# Mutational analysis of a minibinder against a lipocalin-like domain-containing protein

The target was a lipocalin-like domain-containing protein from Alphaproteobacteria.

Target sequence: MADAAALLGTWRMVSWTRTAVATGKITDAMGADPIGYIAYHADGRMMALVVDRHRAKLKGTTPTDDEKVALFDSMLAYSASYTLDDDKVVHHVDAAWNPAWGVSDLIRPYTLEGDTLVISGAPGEDPVTGEAVIYRMEFRKVR

Starting binder sequence: SRETPERVLELIRLAAEARPEAREDLERLLRAFSASGAGNPQYRRFALAILREILREPERAEFYVDIFEEYSRRV

Predicted structure:
Amino acid sequence: MADAAALLGTWRMVSWTRTAVATGKITDAMGADPIGYIAYHADGRMMALVVDRHRAKLKGTTPTDDEKVALFDSMLAYSASYTLDDDKVVHHVDAAWNPAWGVSDLIRPYTLEGDTLVISGAPGEDPVTGEAVIYRMEFRKVR
Amino acid sequence: SRETPERVLELIRLAAEARPEAREDLERLLRAFSASGAGNPQYRRFALAILREILREPERAEFYVDIFEEYSRRV
């Protein structure tokens, strides 16, 4: 039973995981220790920026084509307006590092307990194994 | 691109015919897929992944369909 005021603020990502439906096995969706934030503002805007904390170091000062691909695949960044619908936050994406993230609204069931925000991502298929998976993102309040 | 919604429906129907021990649960999956995000490519991939899990473990078909139904309502 969360309200709009409780969602406001900046939230630091604690984890971003996927759980295999068949086995309950949990794996990391953005490296072992992702770093990033999601922020909800009173003006109805939200922003997300997350990277794999351990993404590869560049060999020089300008990334190669292969390094650009690896960097693109090890991050998430988008801006959106948002609305609340009972236990879901809906992100109406208008800018994203990957245009595929703006094709449809992002419907995100969530829970709030104290300073902990948990957001369920869309269910899916593990990109490596093909297993049925459920995504979970956990955050801690910064302010 | 992945499978079309029509192809996903066909695969579920074929599985229900091939696996009578899971037919009732596979018919549930068919109805849930039809009612959910059939046009959403992410949910089509989830439905196919669920179908593959049922085919590997037909004795757990009810569990897999329960999971699909729960998460398809989050569209």

All structures and binding outcomes described here were computed predictions rather than measurements.

(1) Val75Ile yielded a binder predicted to grip the target far less firmly than the starting design did. Val75, the binder's last residue, had only grazed Ile107 on a target strand. With isoleucine, the binder could not be placed reliably on the target. So marginal a contact did not explain why one extra carbon mattered this much.

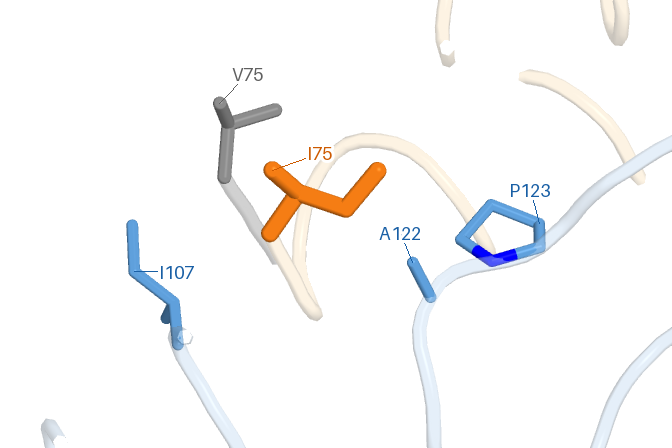
Val75Ile laid onto the earlier pose, with the old side chain in gray, the new one in orange, and target Ile107, Ala122 and Pro123 in blue. In every panel, a dashed line is a polar contact in that particular model; the discussion ignores those that don't recur across predictions.

(2) For Val75Gln, the computed verdict was a severely impaired binder. A longer, polar side chain replaced the valine beside the target's hydrophobic Ile107, and the binding mode again became uncertain. Since both a nonpolar and a polar replacement failed, size may have mattered more than polarity. The starting design was retained.

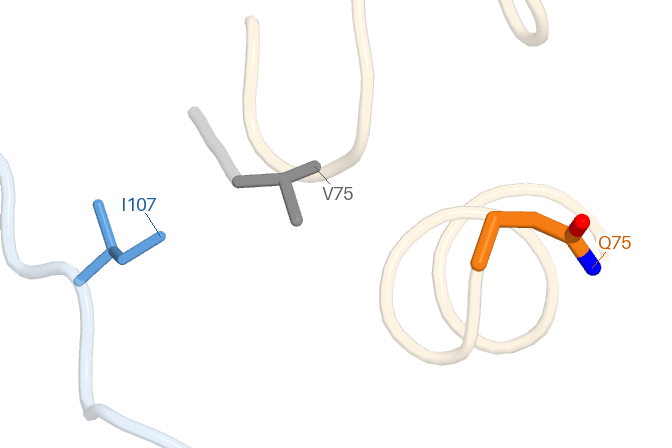
Val75Gln superimposed on the earlier pose, beside target Ile107.

(3) After Phe46Arg, the binder was expected to bind much more loosely. Phe46, on the binder's third helix, had rested against target Pro123, Gly124 and Ala132, whereas the variant had no dependable docked arrangement. These small strand residues probably offered a surface suited to a flat, nonpolar ring, with little to compensate for burying a charge.

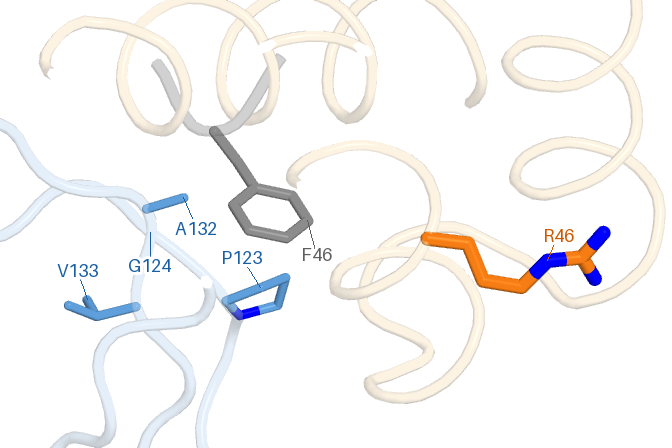
Phe46Arg laid onto the earlier pose, with target Pro123, Gly124, Ala132 and Val133.

(4) Phe46Tyr was predicted to lower affinity sharply relative to the starting design. Tyrosine preserved the ring that had covered target Pro123, Gly124 and Ala132, yet the complex could no longer be modelled with confidence. Together with the arginine result, this suggested that the patch tolerated neither added length nor a polar tip, although the two could not be told apart.

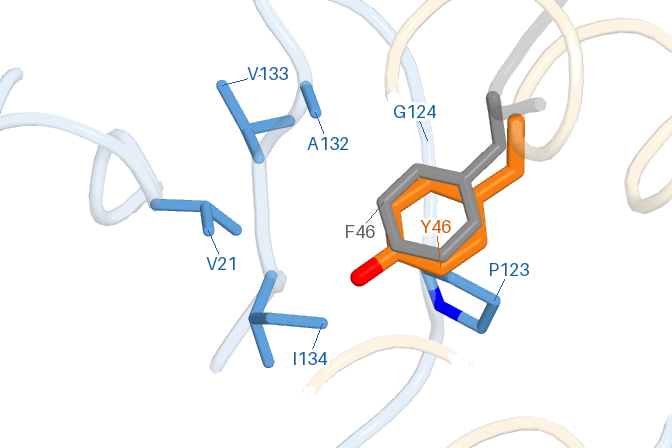
Phe46Tyr among target Val21, Pro123, Gly124, Ala132, Val133 and Ile134.

(5) Arg74Tyr was a large predicted improvement and became the best design so far. Arg74, on the binder's fourth helix, had lain against target Pro109 and hydrogen-bonded to Ser120. Tyr74 contacted target Lys88, Ile107, Pro109 and Gly121, and its backbone formed a hydrogen bond to target Arg108. The gain may have come from broader packing, from removing a positive charge near the target's lysine and arginine, or from both.

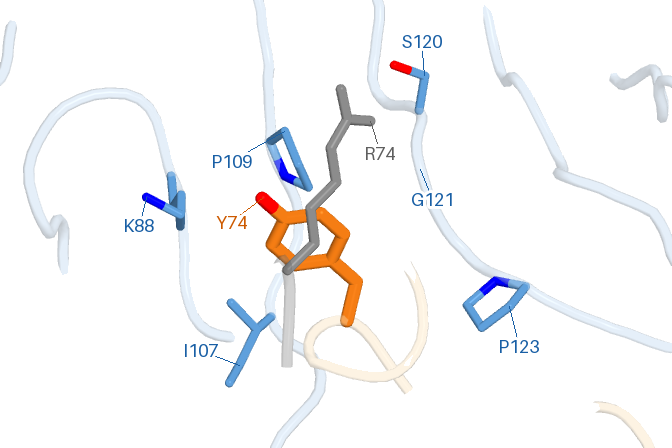
Arg74Tyr with target Lys88, Ile107, Pro109, Ser120 and Gly121.

(6) Adding Arg45Tyr gave a binder predicted to hold the target far less firmly than the best design so far. Arg45, on the binder's third helix, had made only slight contact with target Glu125. Tyrosine packed against that glutamate, but binder Gln42 lost its hydrogen bond to the backbone of target Pro123. The new packing apparently could not offset the loss of that bond and of a positive charge near an acidic residue.

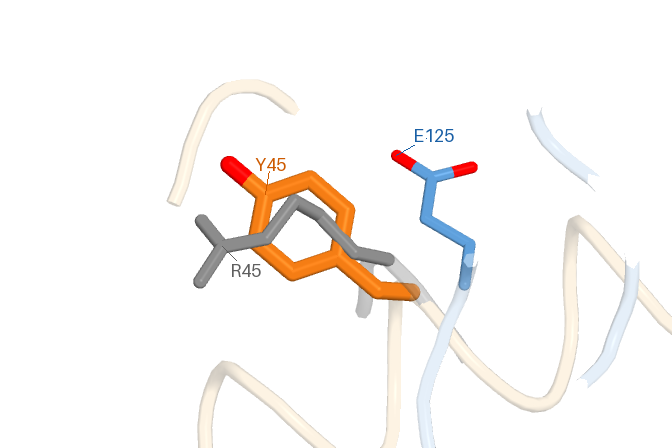
Arg45Tyr beside target Glu125.

(7) The computed verdict on Pro41Arg was an improved binder, and Pro41Arg/Arg74Tyr was carried forward. Pro41, at the start of the binder's third helix, had lacked a persistent partner. Arg41 leaned on target Val103 and hydrogen-bonded through its backbone to target Ser104. Binder Asn40 and Gln42 gained hydrogen bonds to the target backbone at Asp105 and Ile107, respectively, and binder Tyr43 also met Ile107. In exchange, binder Tyr71 left target Pro123, and binder Tyr74 left target Gly121. The arginine formed no salt bridge, so the benefit plausibly came from its long aliphatic stem and from a backbone freed of proline's ring.

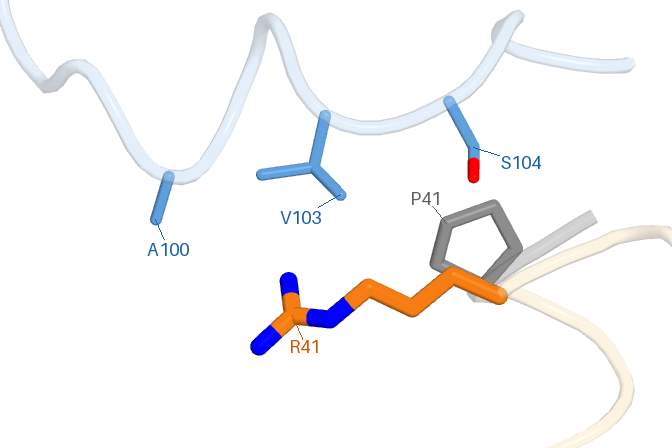
Pro41Arg with the old binder laid onto the new pose, near target Ala100, Val103 and Ser104.

(8) Gln42Glu was classed as affinity-enhancing in the predictions, making Pro41Arg/Gln42Glu/Arg74Tyr the best design so far. Binder Gln42 had contacted target Pro123 and hydrogen-bonded to the backbone of both that residue and Ile107. Glutamate exchanged these interactions for a salt bridge with target Arg108. As the two side chains are nearly the same size, charge pairing was the likeliest source of the gain.

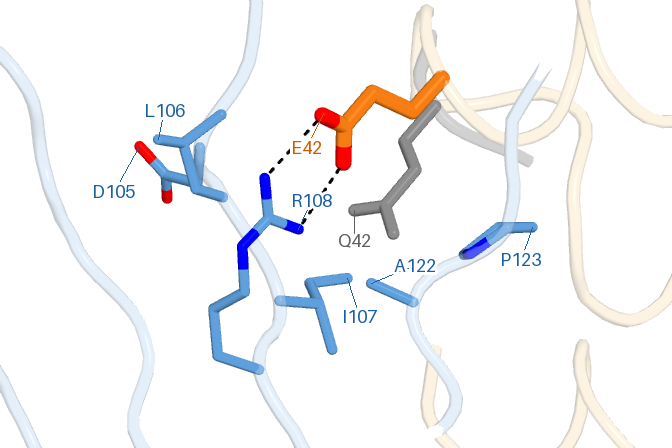
Gln42Glu with target Asp105, Leu106, Ile107, Arg108 and Pro123.

(9) Glu57Asp made no appreciable difference to predicted binding and was not adopted. Glu57, in a binder loop, had just reached target Ala22, and the shorter aspartate made no lasting contact. The mutation preserved the charge and gave up only a glancing interaction, which presumably contributed little.

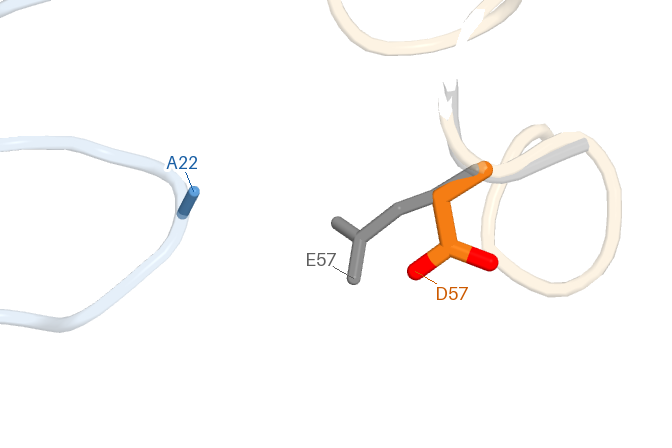
Glu57Asp near target Ala22.

(10) Arg60Leu produced a binder with a far weaker predicted grip than the best design so far. Arg60, in the loop between the binder's third and fourth helices, had hydrogen-bonded to the backbone of target Ala22. A leucine side chain cannot donate such a bond, which may explain why the variant had no well-defined position on the target.

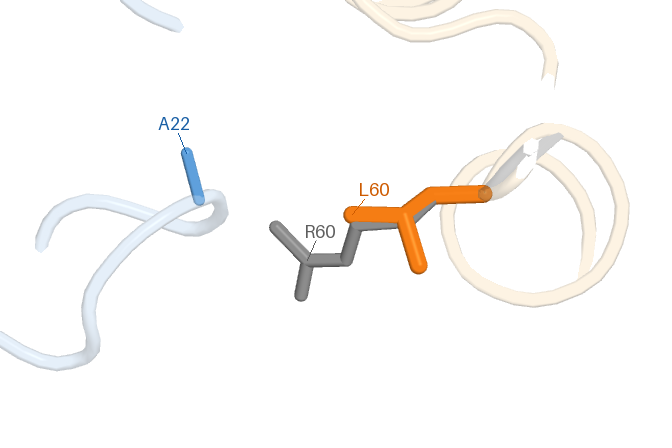
Arg60Leu laid onto the earlier pose, beside target Ala22.

(11) For Arg60Met, the modelled verdict was a severely impaired binder. Methionine is unbranched and flexible, like arginine, but lacks the guanidinium group that had reached the backbone of target Ala22. Its complex was also unreliable, suggesting that this position needed arginine's charged, hydrogen-bonding tip as well as its reach.

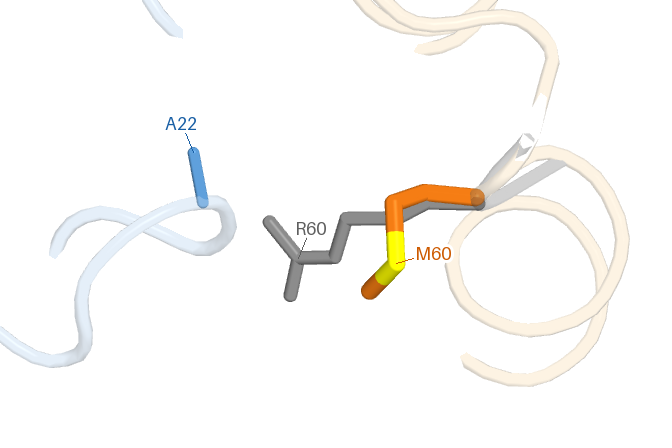
Arg60Met superimposed on the earlier pose, with target Ala22.

(12) After Ala49Tyr, the binder was expected to bind more loosely, and alanine was kept. Ala49, on the binder's third helix, had sat against target Ala132, and tyrosine extended this contact to Gly124 and Glu125. However, binder Phe46 and Ile50 both lost their packing with target Ala132, and a salt bridge that binder Arg45 had by then formed with target Glu125 disappeared. The bulky ring seemed to gain its own contacts by displacing those of its neighbours.

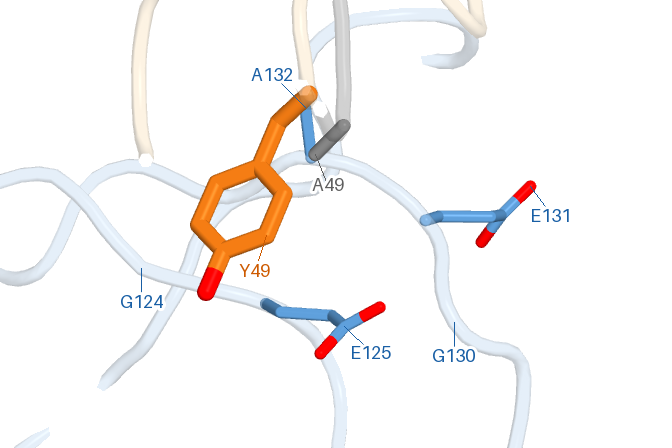
Ala49Tyr with target Gly124, Glu125, Gly130, Glu131 and Ala132.

(13) Tyr74Pro was predicted to be roughly affinity-preserving and was not carried forward. In the best design so far, binder Tyr74 lay against target Asp87 and Pro109, with its backbone hydrogen-bonded to target Lys88. Proline merely brushed Lys88, while binder Val75 gained a contact with target Asp85. The aromatic packing thus appeared replaceable in this background, hinting that the earlier gain at position 74 owed much to the removal of arginine.

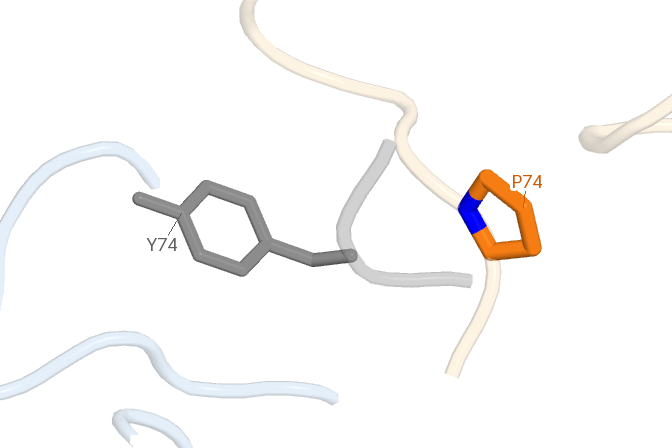
Tyr74Pro with the old binder laid onto the new pose and no target residue close enough to be drawn.

(14) Phe63Tyr was about neutral for predicted binding, so phenylalanine stayed. Phe63, on the binder's fourth helix, had contacted Val21 in a target loop. Tyrosine kept that contact and added a hydrogen bond to the valine's backbone. The bond may only have repaid the cost of stripping water from the hydroxyl group.

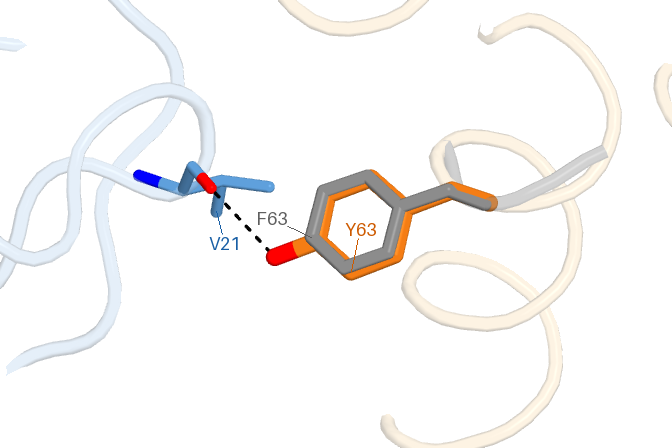
Phe63Tyr beside target Val21.

(15) Glu42Leu yielded a binder predicted to grip far less firmly than the best design so far. The salt bridge with target Arg108 vanished, and leucine found no stable partner. Binder Asn40 also lost its hydrogen bond to target Asp105, and binder Arg41 its interactions with target Val103 and Ser104. New packing of binder Tyr74 against target Lys88 and Gly121, and of binder Val75 against target Pro123, did not compensate. The glutamate probably helped to anchor this whole end of the helix.

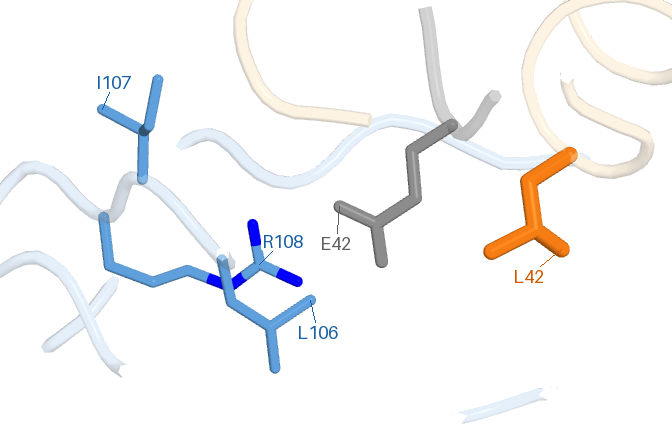
Glu42Leu with target Leu106, Ile107 and Arg108.

(16) The computed verdict on the reversion Tyr74Arg was a greatly impaired binder. Where tyrosine had engaged target Asp87, Lys88 and Pro109, arginine left the docking unresolved, even with the mutations at binder positions 41 and 42 present. Since proline had been tolerated, loss of the aromatic ring was an insufficient explanation. More plausibly, a long, positively charged side chain was unfavourable near target Lys88 and Arg108.

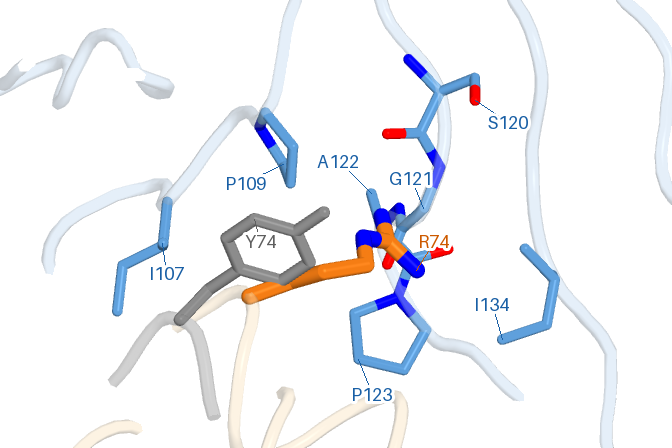
Tyr74Arg laid onto the earlier pose, with target Ile107, Pro109, Ser120, Gly121, Pro123 and Ile134.

(17) After Arg56Gln, the binder was expected to bind much as before, and the mutation was not retained. Arg56, at the end of the binder's third helix, had skimmed target Ala22, whereas glutamine made no sustained contact. A salt bridge appeared elsewhere, between binder Arg73 and target Asp87, without a net benefit. Position 56 seemed peripheral to the interface.

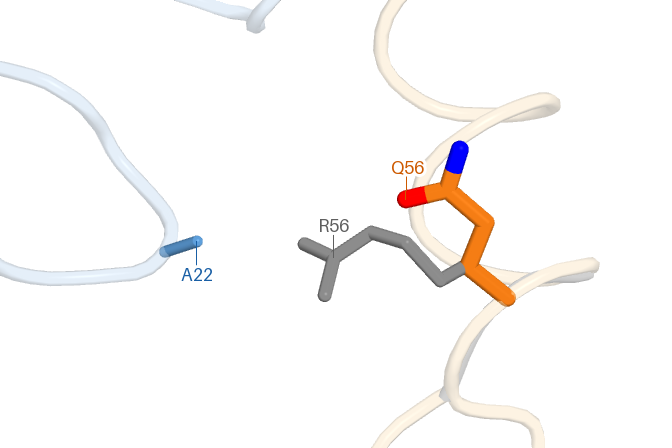
Arg56Gln near target Ala22.

The best design overall was Pro41Arg/Gln42Glu/Arg74Tyr. It was predicted to bind far better than the starting design, and its interface was modelled with confidence.

Final binder sequence: SRETPERVLELIRLAAEARPEAREDLERLLRAFSASGAGNREYRRFALAILREILREPERAEFYVDIFEEYSRYV

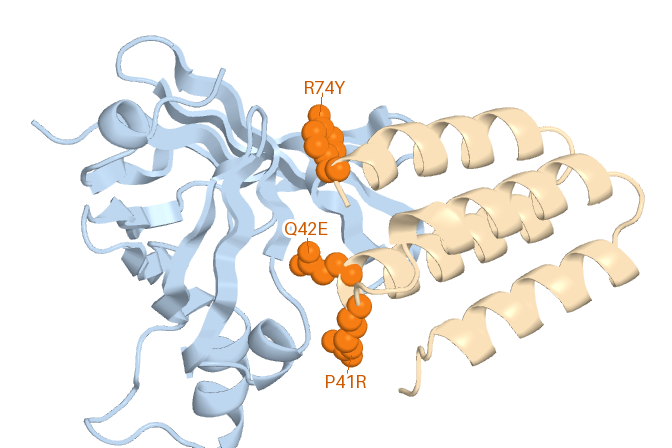
The final complex, with the target in pale blue, the binder in pale orange and the side chains that differ from the start as orange spheres.

Taken together, the predictions favoured a binder that laid nonpolar side chains across the target's strands. Binder Phe46 covered target Pro123, Ala132 and Ile134, supported by Ile50 and a small residue at position 49. Binder Tyr43 and Tyr71 extended this packing, while binder Phe63, Tyr64 and Ile67 gathered around target Val21. Of these five, only position 63 was varied, and it accepted tyrosine as well as phenylalanine.

Around this core, the predictions favoured particular polar partners: glutamate at binder position 42 for target Arg108, arginine at 45 near target Glu125, and arginine at 60 for the backbone of target Ala22. They also preferred arginine to proline at binder position 41, and an uncharged residue, tyrosine or proline, to arginine at 74.

The changes they disfavoured in the binder were a polar or charged tip at position 46, a bulky ring at 45 or 49, hydrophobic replacements at 42 or 60 and, at least in the starting design, enlargement of Val75. Added contacts alone did not ensure better predicted binding, particularly when they cost neighbouring residues their own.